Researcher: Which surface of the target, the PqqA binding protein from Acetobacteraceae, does this antibody Fv cover?

The target sequence is: MTPLTEQDSPGFTRGYRLQHDKVRDQWLIQAPERALIADPIAAIVLQLLDGKRSVASIIDELCSRFDAPRETIAHDVMALLSGLIEKRVLRL

The starting design is: VH: QVQLQQPGTDLVKPGASVKLSCKASGYTFTLFIMHWVKQRPGQGLEWIGNIRPRKGETNQNEKFKNKATLTVDKSSSTAYMHLSSLTSEDSAVYYCAIYGDDTAYWGQGTTLTVSS VL: DIVMTQSQKFMSTSVGDRVSVTCKASQNVDSLLAWYQQKPGQSPKALIYSANFRSSGVPDRFTGSGSGTDFTLTISDVQSEDLTEYFCEQSKNGISTFGGGTKLEIK

Computed backbone of the complex, before any changes:
Amino acid sequence: MTPLTEQDSPGFTRGYRLQHDKVRDQWLIQAPERALIADPIAAIVLQLLDGKRSVASIIDELCSRFDAPRETIAHDVMALLSGLIEKRVLRL
Amino acid sequence: QVQLQQPGTDLVKPGASVKLSCKASGYTFTLFIMHWVKQRPGQGLEWIGNIRPRKGETNQNEKFKNKATLTVDKSSSTAYMHLSSLTSEDSAVYYCAIYGDDTAYWGQGTTLTVSS
Amino acid sequence: DIVMTQSQKFMSTSVGDRVSVTCKASQNVDSLLAWYQQKPGQSPKALIYSANFRSSGVPDRFTGSGSGTDFTLTISDVQSEDLTEYFCEQSKNGISTFGGGTKLEIK
Repeated sequence: MTPLTEQDSPGFTRGYRLQHDKVRDQWLIQAPERALIADPIAAIVLQLLDGKRSVASIIDELCSRFDAPRETIAHDVMALLSGLIEKRVLRL
Repeated sequence: QVQLQQPGTDLVKPGASVKLSCKASGYTFTLFIMHWVKQRPGQGLEWIGNIRPRKGETNQNEKFKNKATLTVDKSSSTAYMHLSSLTSEDSAVYYCAIYGDDTAYWGQGTTLTVSS
Repeated sequence: DIVMTQSQKFMSTSVGDRVSVTCKASQNVDSLLAWYQQKPGQSPKALIYSANFRSSGVPDRFTGSGSGTDFTLTISDVQSEDLTEYFCEQSKNGISTFGGGTKLEIK
């Protein structure tokens, strides 16, 4: 397992994508055999994943909007993305 | 519904000071950084600075360092900008703005006229 | 300071056309770039955030592209209400600067 760094640019593994259910106003991770509900904050982060944006850039985007310490935002984003990479929902 | 309410106009004399307000509603006031922007008639947008409402920390454009002072009142969910030593160069529309989840929200702007 | 340049102050176009407004940053701003529309007498209206994501309620004919220093707002199938002014904004490092604006006019 390769540790995630802020310089990495993760993307969705083949067969996974983010989808908006407009009827229920929910964001879903579409997997090959089912869909997983993304919580609202995770959905904001996941919408920025394009395989080209670094994690650092995603963190900096959130820092430009939210009144929260960068350390807190970075910790939460890194934890979310690392967990999804471990589950092979995301890839490096 | 996110709203940033600003008074529509203010008329002041040269040399005076003014305190412009921006009252926020429809969201948690301390969640987002508040920005202030100046626009002179017929001209573009000029960033004045921002304020982090939790602790009142500011980041300002050097051009406005000695002109504008940014503050917040968390109990009323209101941001303020104090402009000092007014001249005709300060006549402009002044906006407050936040960057929300997937869009920016702007106040309607306060038109400040500095005239003798 | 990061300078944002919109090299075309005015652009002529016709209803139904495809037009592209450009914005260049003096240094890398990653994707921390927004586009705004401003009609006379109104506050700016958000169109694009994070270089290429449409803000809520913005018609599909508006698209953003680019990263780093070179950014483009493309309007397909221009409507009469689109004949107004557009600004880019960068927000890297908690400091914002705006482009000088581009006004779309009828040809």

Modeller: It covers a helical face and the adjoining loops, between target Ile44 and Ala68. VH mainly holds target Arg65, Phe66 and Asp67, while VL lies across target Gln47, Leu48, Arg53, Asp60 and Glu61 and also reaches Arg65. Numbering is sequential along each chain. All structures and binding effects here are predicted by computation, not measured in a laboratory.

Researcher: What does changing VL serine 91 to threonine do?

Modeller: Predicted affinity increases, and this variant becomes the best design so far. Both residues, in CDR-L3, only graze target Ser64, so the contacts do not explain the gain.

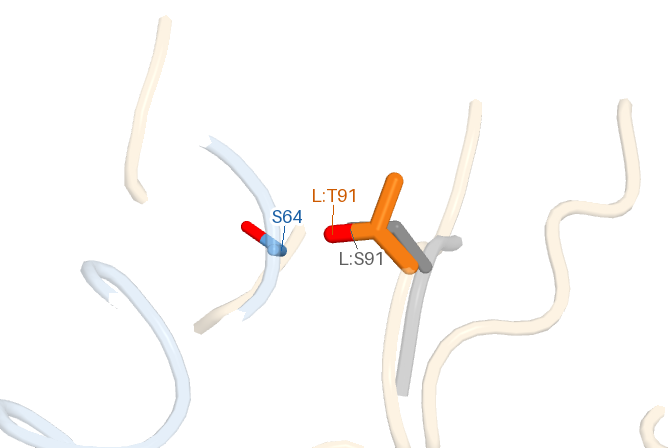
VL serine 91 to threonine beside target Ser64, with the old side chain gray, the new one orange and the target blue. Each close-up shows one of several predicted models, with close polar atoms joined by dashes; some don't hold up in repeat predictions, and the text doesn't count them.

Researcher: And VH arginine 52 to leucine?

Modeller: Predicted affinity decreases, so arginine stays. In CDR-H2 it rests against target Asp67 and forms a salt bridge with it. Leucine keeps the contact but cannot pair with the charge, and VH Arg54 also stops resting against that aspartate. Both losses plausibly contribute.

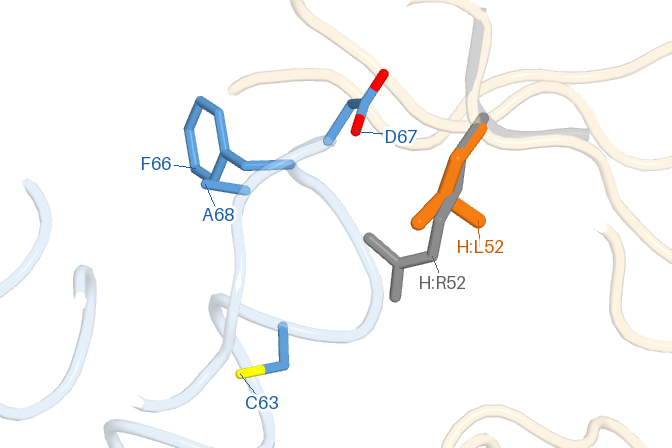
VH arginine 52 to leucine, with target Phe66 and Asp67.

Researcher: What about VH aspartate 102 to valine?

Modeller: Predicted affinity is about the same, and the change is not kept. This CDR-H3 aspartate only brushes target Arg65, and valine brushes target Gln47 too. VL Asp30 loses its contact with target Ser57 at no evident cost.

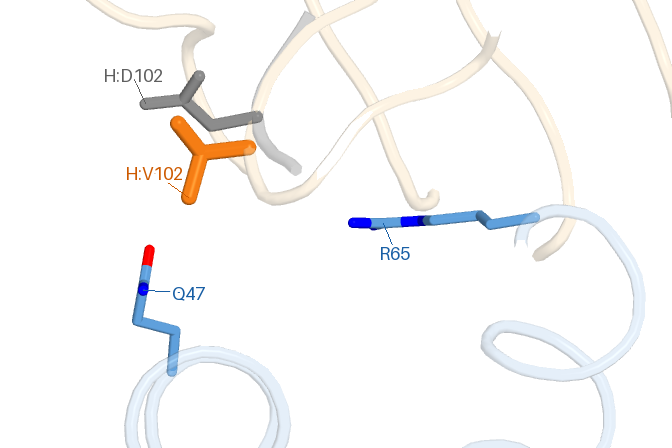
VH aspartate 102 to valine, with target Gln47 and Arg65.

Researcher: How does VL serine 50 to tyrosine fare?

Modeller: The modelled interface deteriorates, so serine remains. This CDR-L2 residue hydrogen bonds to target Glu61 and Arg65 and, through its backbone, to target Arg53. Tyrosine trades those bonds for packing against target Gln47, Leu48 and Arg65, while VL Phe53 and Asp30 lose contacts. The ring is probably too bulky for this polar spot.

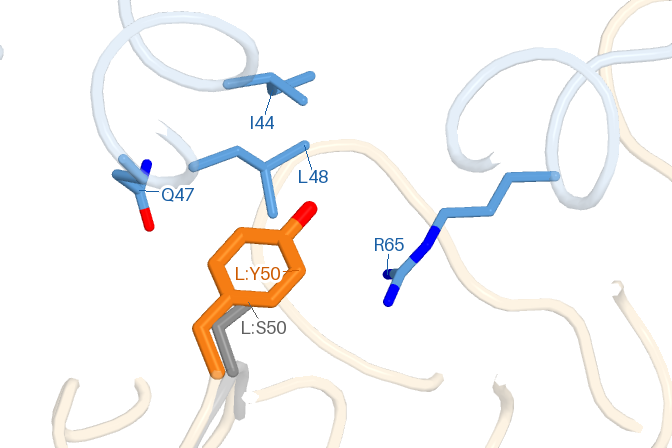
VL serine 50 to tyrosine, with the old binder laid onto the new pose near target Gln47, Leu48 and Arg65.

Researcher: What happens with VH isoleucine 33 to valine?

Modeller: The variant is less likely to bind, by the model, and is set aside. Both CDR-H1 residues make a backbone hydrogen bond with target Arg65 and lie against target Arg65 through Asp67. The neighbours shift, however: VH His35 and Arg52 gain hydrogen bonds to the target backbone, while target Asp67 loses its salt bridge to VH Arg52 and its packing with VH Arg54. Isoleucine's extra carbon may help position those arginines.

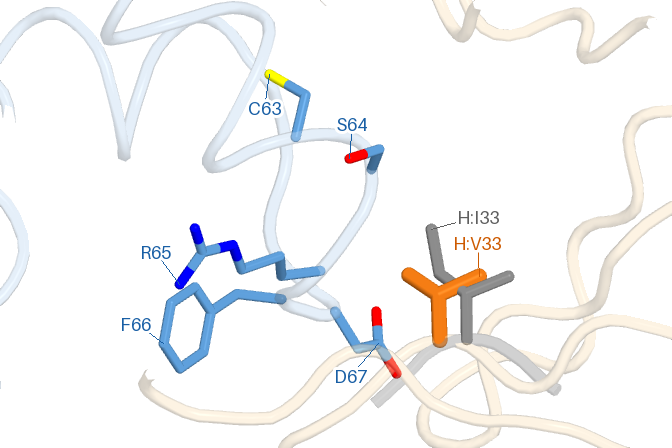
VH isoleucine 33 to valine, with target Cys63 through Asp67.

Researcher: And VL leucine 32 to threonine?

Modeller: Predicted affinity is lower, so leucine is retained. From CDR-L1 it spans target Asp60 and Glu61, whereas the shorter threonine reaches only Glu61. VH Arg54 also loses its packing with target Asp67. Nonpolar reach seems useful even against acidic residues, whose side chains offer some carbon surface.

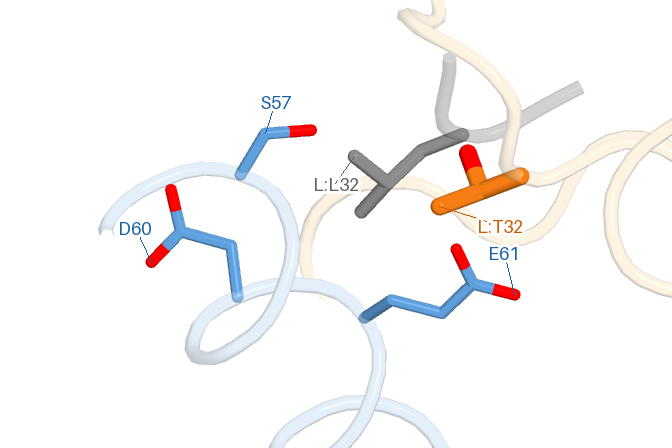
VL leucine 32 to threonine, with target Ser57, Asp60 and Glu61.

Researcher: What follows from VH arginine 54 to alanine?

Modeller: Predicted affinity decreases, and the change is dropped. The backbone hydrogen bond from this CDR-H2 position to target Asp67 survives, but the packing against it disappears. That suggests the long side chain contributes in its own right.

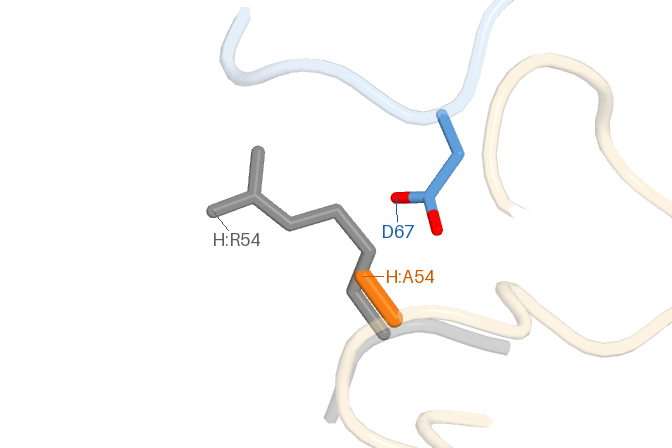
VH arginine 54 to alanine, with target Asp67.

Researcher: What about VH arginine 52 to histidine?

Modeller: Predicted affinity is far lower, so arginine again stays. Histidine touches target Asp67 and hydrogen bonds to it, but it is shorter and mostly uncharged, and the salt bridge goes. Both replacements here point to a preference for a long, positive side chain, though the contacts do not explain why histidine costs so much more.

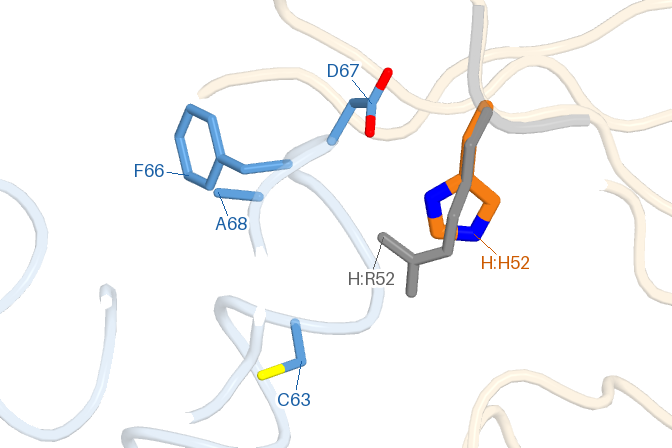
VH arginine 52 to histidine, with target Phe66 and Asp67.

Researcher: And VL asparagine 52 to serine?

Modeller: Predicted affinity holds roughly steady, and asparagine remains. Either small polar residue in CDR-L2 hydrogen bonds to target Arg53, which may make them interchangeable. VL Asp30 loses its packing with target Ser57.

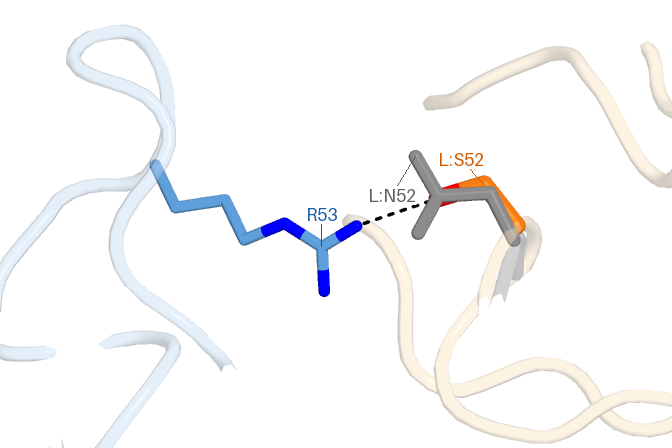
VL asparagine 52 to serine, with target Arg53.

Researcher: How does VL serine 31 to tyrosine fare?

Modeller: The modelled interface improves, and this change joins VL Thr91 in the best design so far. Both CDR-L1 residues lie against target Arg53, but an aromatic ring offers arginine a broader surface and possibly a cation-pi interaction. That may explain the gain, which comes even though VL Asp30 gives up its packing with target Ser57.

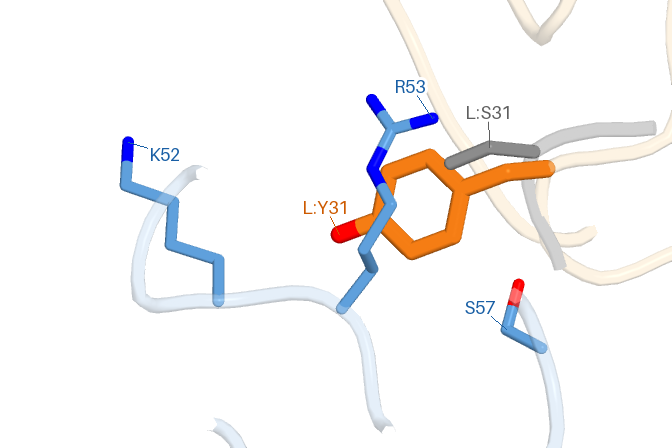
VL serine 31 to tyrosine, with target Lys52, Arg53 and Ser57.

Researcher: What does VH methionine 34 to leucine do?

Modeller: By the model, binding is about as likely as before, so methionine stays. Neither residue at this CDR-H1 position makes a consistent contact with the target.

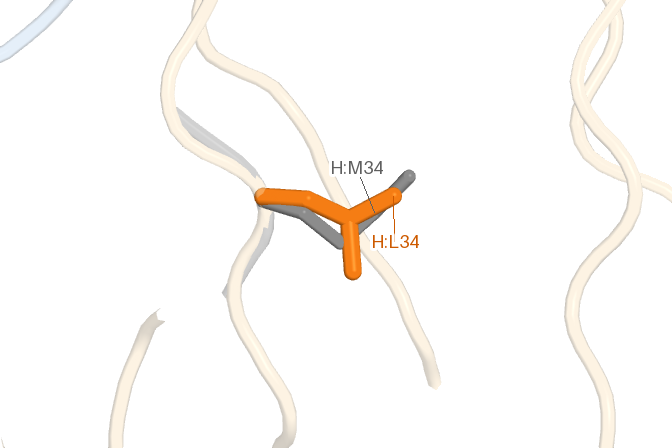
VH methionine 34 to leucine, with no target residue near enough to draw.

Researcher: And VL aspartate 30 to alanine?

Modeller: Predicted affinity hardly moves, and aspartate is kept. In the best design so far, this CDR-L1 residue hydrogen bonds to target Ser57, which alanine merely skims. The bond appears to bring little net benefit.

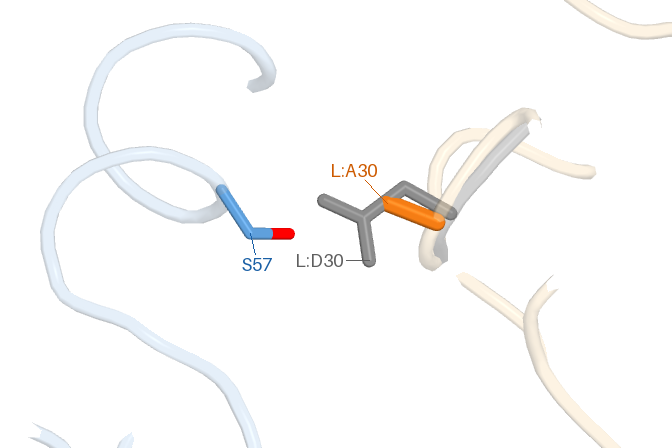
VL aspartate 30 to alanine, with target Ser57.

Researcher: What happens with VL phenylalanine 53 to valine?

Modeller: Predicted affinity is higher, making this variant the best design so far. The CDR-L2 phenylalanine presses against target Gln47, Leu48 and Arg53, while valine only grazes the first two. Reduced contact does not itself explain a gain. Perhaps removing the ring lets neighbouring residues settle better.

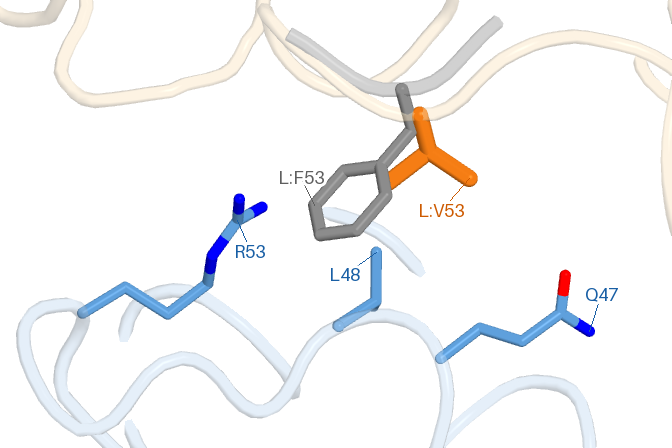
VL phenylalanine 53 to valine, with target Gln47, Leu48 and Arg53.

Researcher: What about VH aspartate 101 to proline?

Modeller: The modelled interface neither improves nor deteriorates appreciably, so aspartate remains. Proline preserves the CDR-H3 contact with target Ile44 but loses the backbone hydrogen bond to target Arg65. Its nonpolar ring may suit the isoleucine enough to compensate.

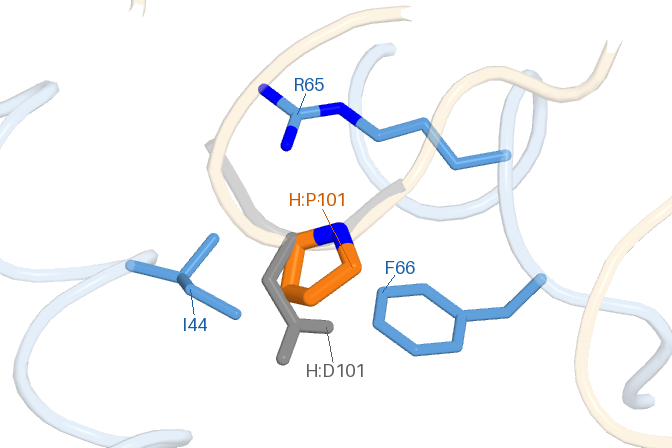
VH aspartate 101 to proline, with target Ile44, Arg65 and Phe66.

Researcher: And VH tyrosine 99 to glutamate?

Modeller: Predicted affinity is much the same, and tyrosine stays. This CDR-H3 ring leans on target Arg65. Glutamate gives that up and puts a negative charge near target Glu61. Both effects look unfavorable, so the contacts leave this tolerance unexplained.

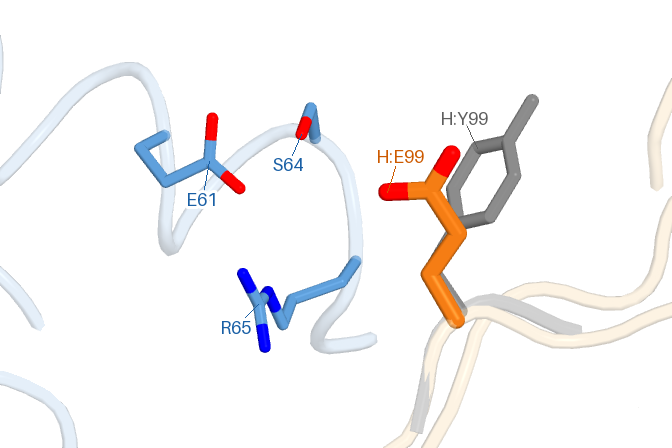
VH tyrosine 99 to glutamate, with target Glu61, Ser64 and Arg65.

Researcher: How does VL lysine 92 to tyrosine fare?

Modeller: The variant is about equally likely to bind, by the model, and is not carried forward. Neither side chain at this CDR-L3 position engages the target steadily.

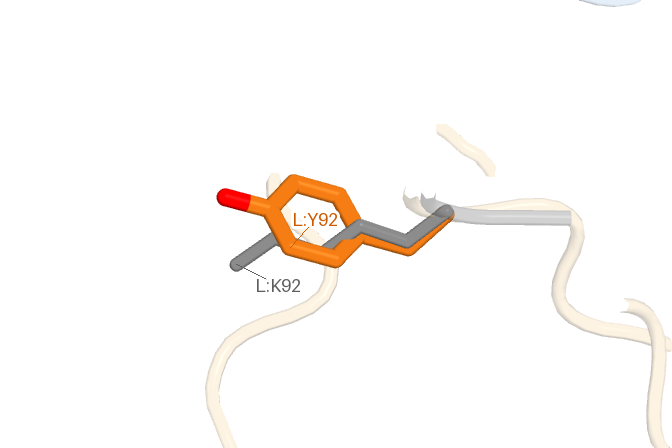
VL lysine 92 to tyrosine, with no target residue close enough to show.

Researcher: What does VL serine 55 to alanine do?

Modeller: Predicted affinity is essentially unchanged, so serine is retained. This CDR-L2 position has no lasting target contact with or without its hydroxyl.

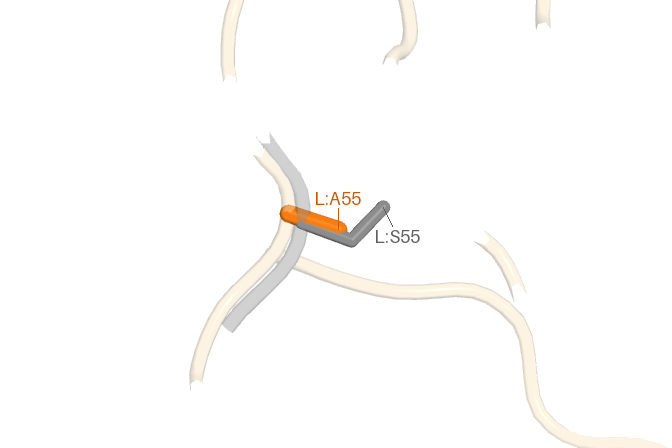
VL serine 55 to alanine, with no target residue in drawing range.

Researcher: Which design is best overall?

Modeller: It combines three VL changes: serine 91 to threonine, serine 31 to tyrosine and phenylalanine 53 to valine. Its predicted affinity is far higher than the starting design's, and its interface is modelled with confidence.

Its sequences are: VH: QVQLQQPGTDLVKPGASVKLSCKASGYTFTLFIMHWVKQRPGQGLEWIGNIRPRKGETNQNEKFKNKATLTVDKSSSTAYMHLSSLTSEDSAVYYCAIYGDDTAYWGQGTTLTVSS VL: DIVMTQSQKFMSTSVGDRVSVTCKASQNVDYLLAWYQQKPGQSPKALIYSANVRSSGVPDRFTGSGSGTDFTLTISDVQSEDLTEYFCEQTKNGISTFGGGTKLEIK

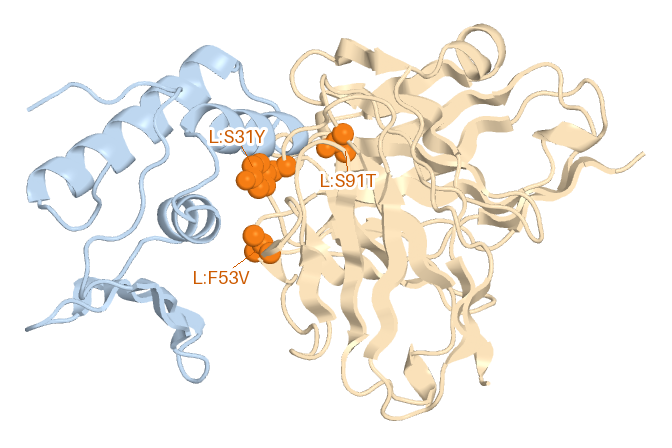
The whole final complex, with the target pale blue, the binder pale orange and side chains that differ from the start as orange spheres.

Researcher: So what does this target want from a binder?

Modeller: The predictions favor a VH grip on target Arg65 through Asp67, built on backbone hydrogen bonds and packing from VH Leu31, Phe32 and Ile33, with CDR-H3 alongside. They prefer isoleucine to valine at VH position 33, and long, positive arginines at VH positions 52 and 54. In the final model, though, VH Arg52 touches target Asp67 without the salt bridge, so charge pairing may be only part of the reason.

In VL, they favor aromatic Tyr31 against target Arg53, nonpolar Leu32 across target Asp60 and Glu61, small polar Ser50, compact Val53 and Thr91. They argue against shortening the VH side chains tested around target Asp67, trimming VL Leu32, or placing large rings at VL positions 50 and 53. The changes at positions with no steady target contact leave predicted affinity about where it is.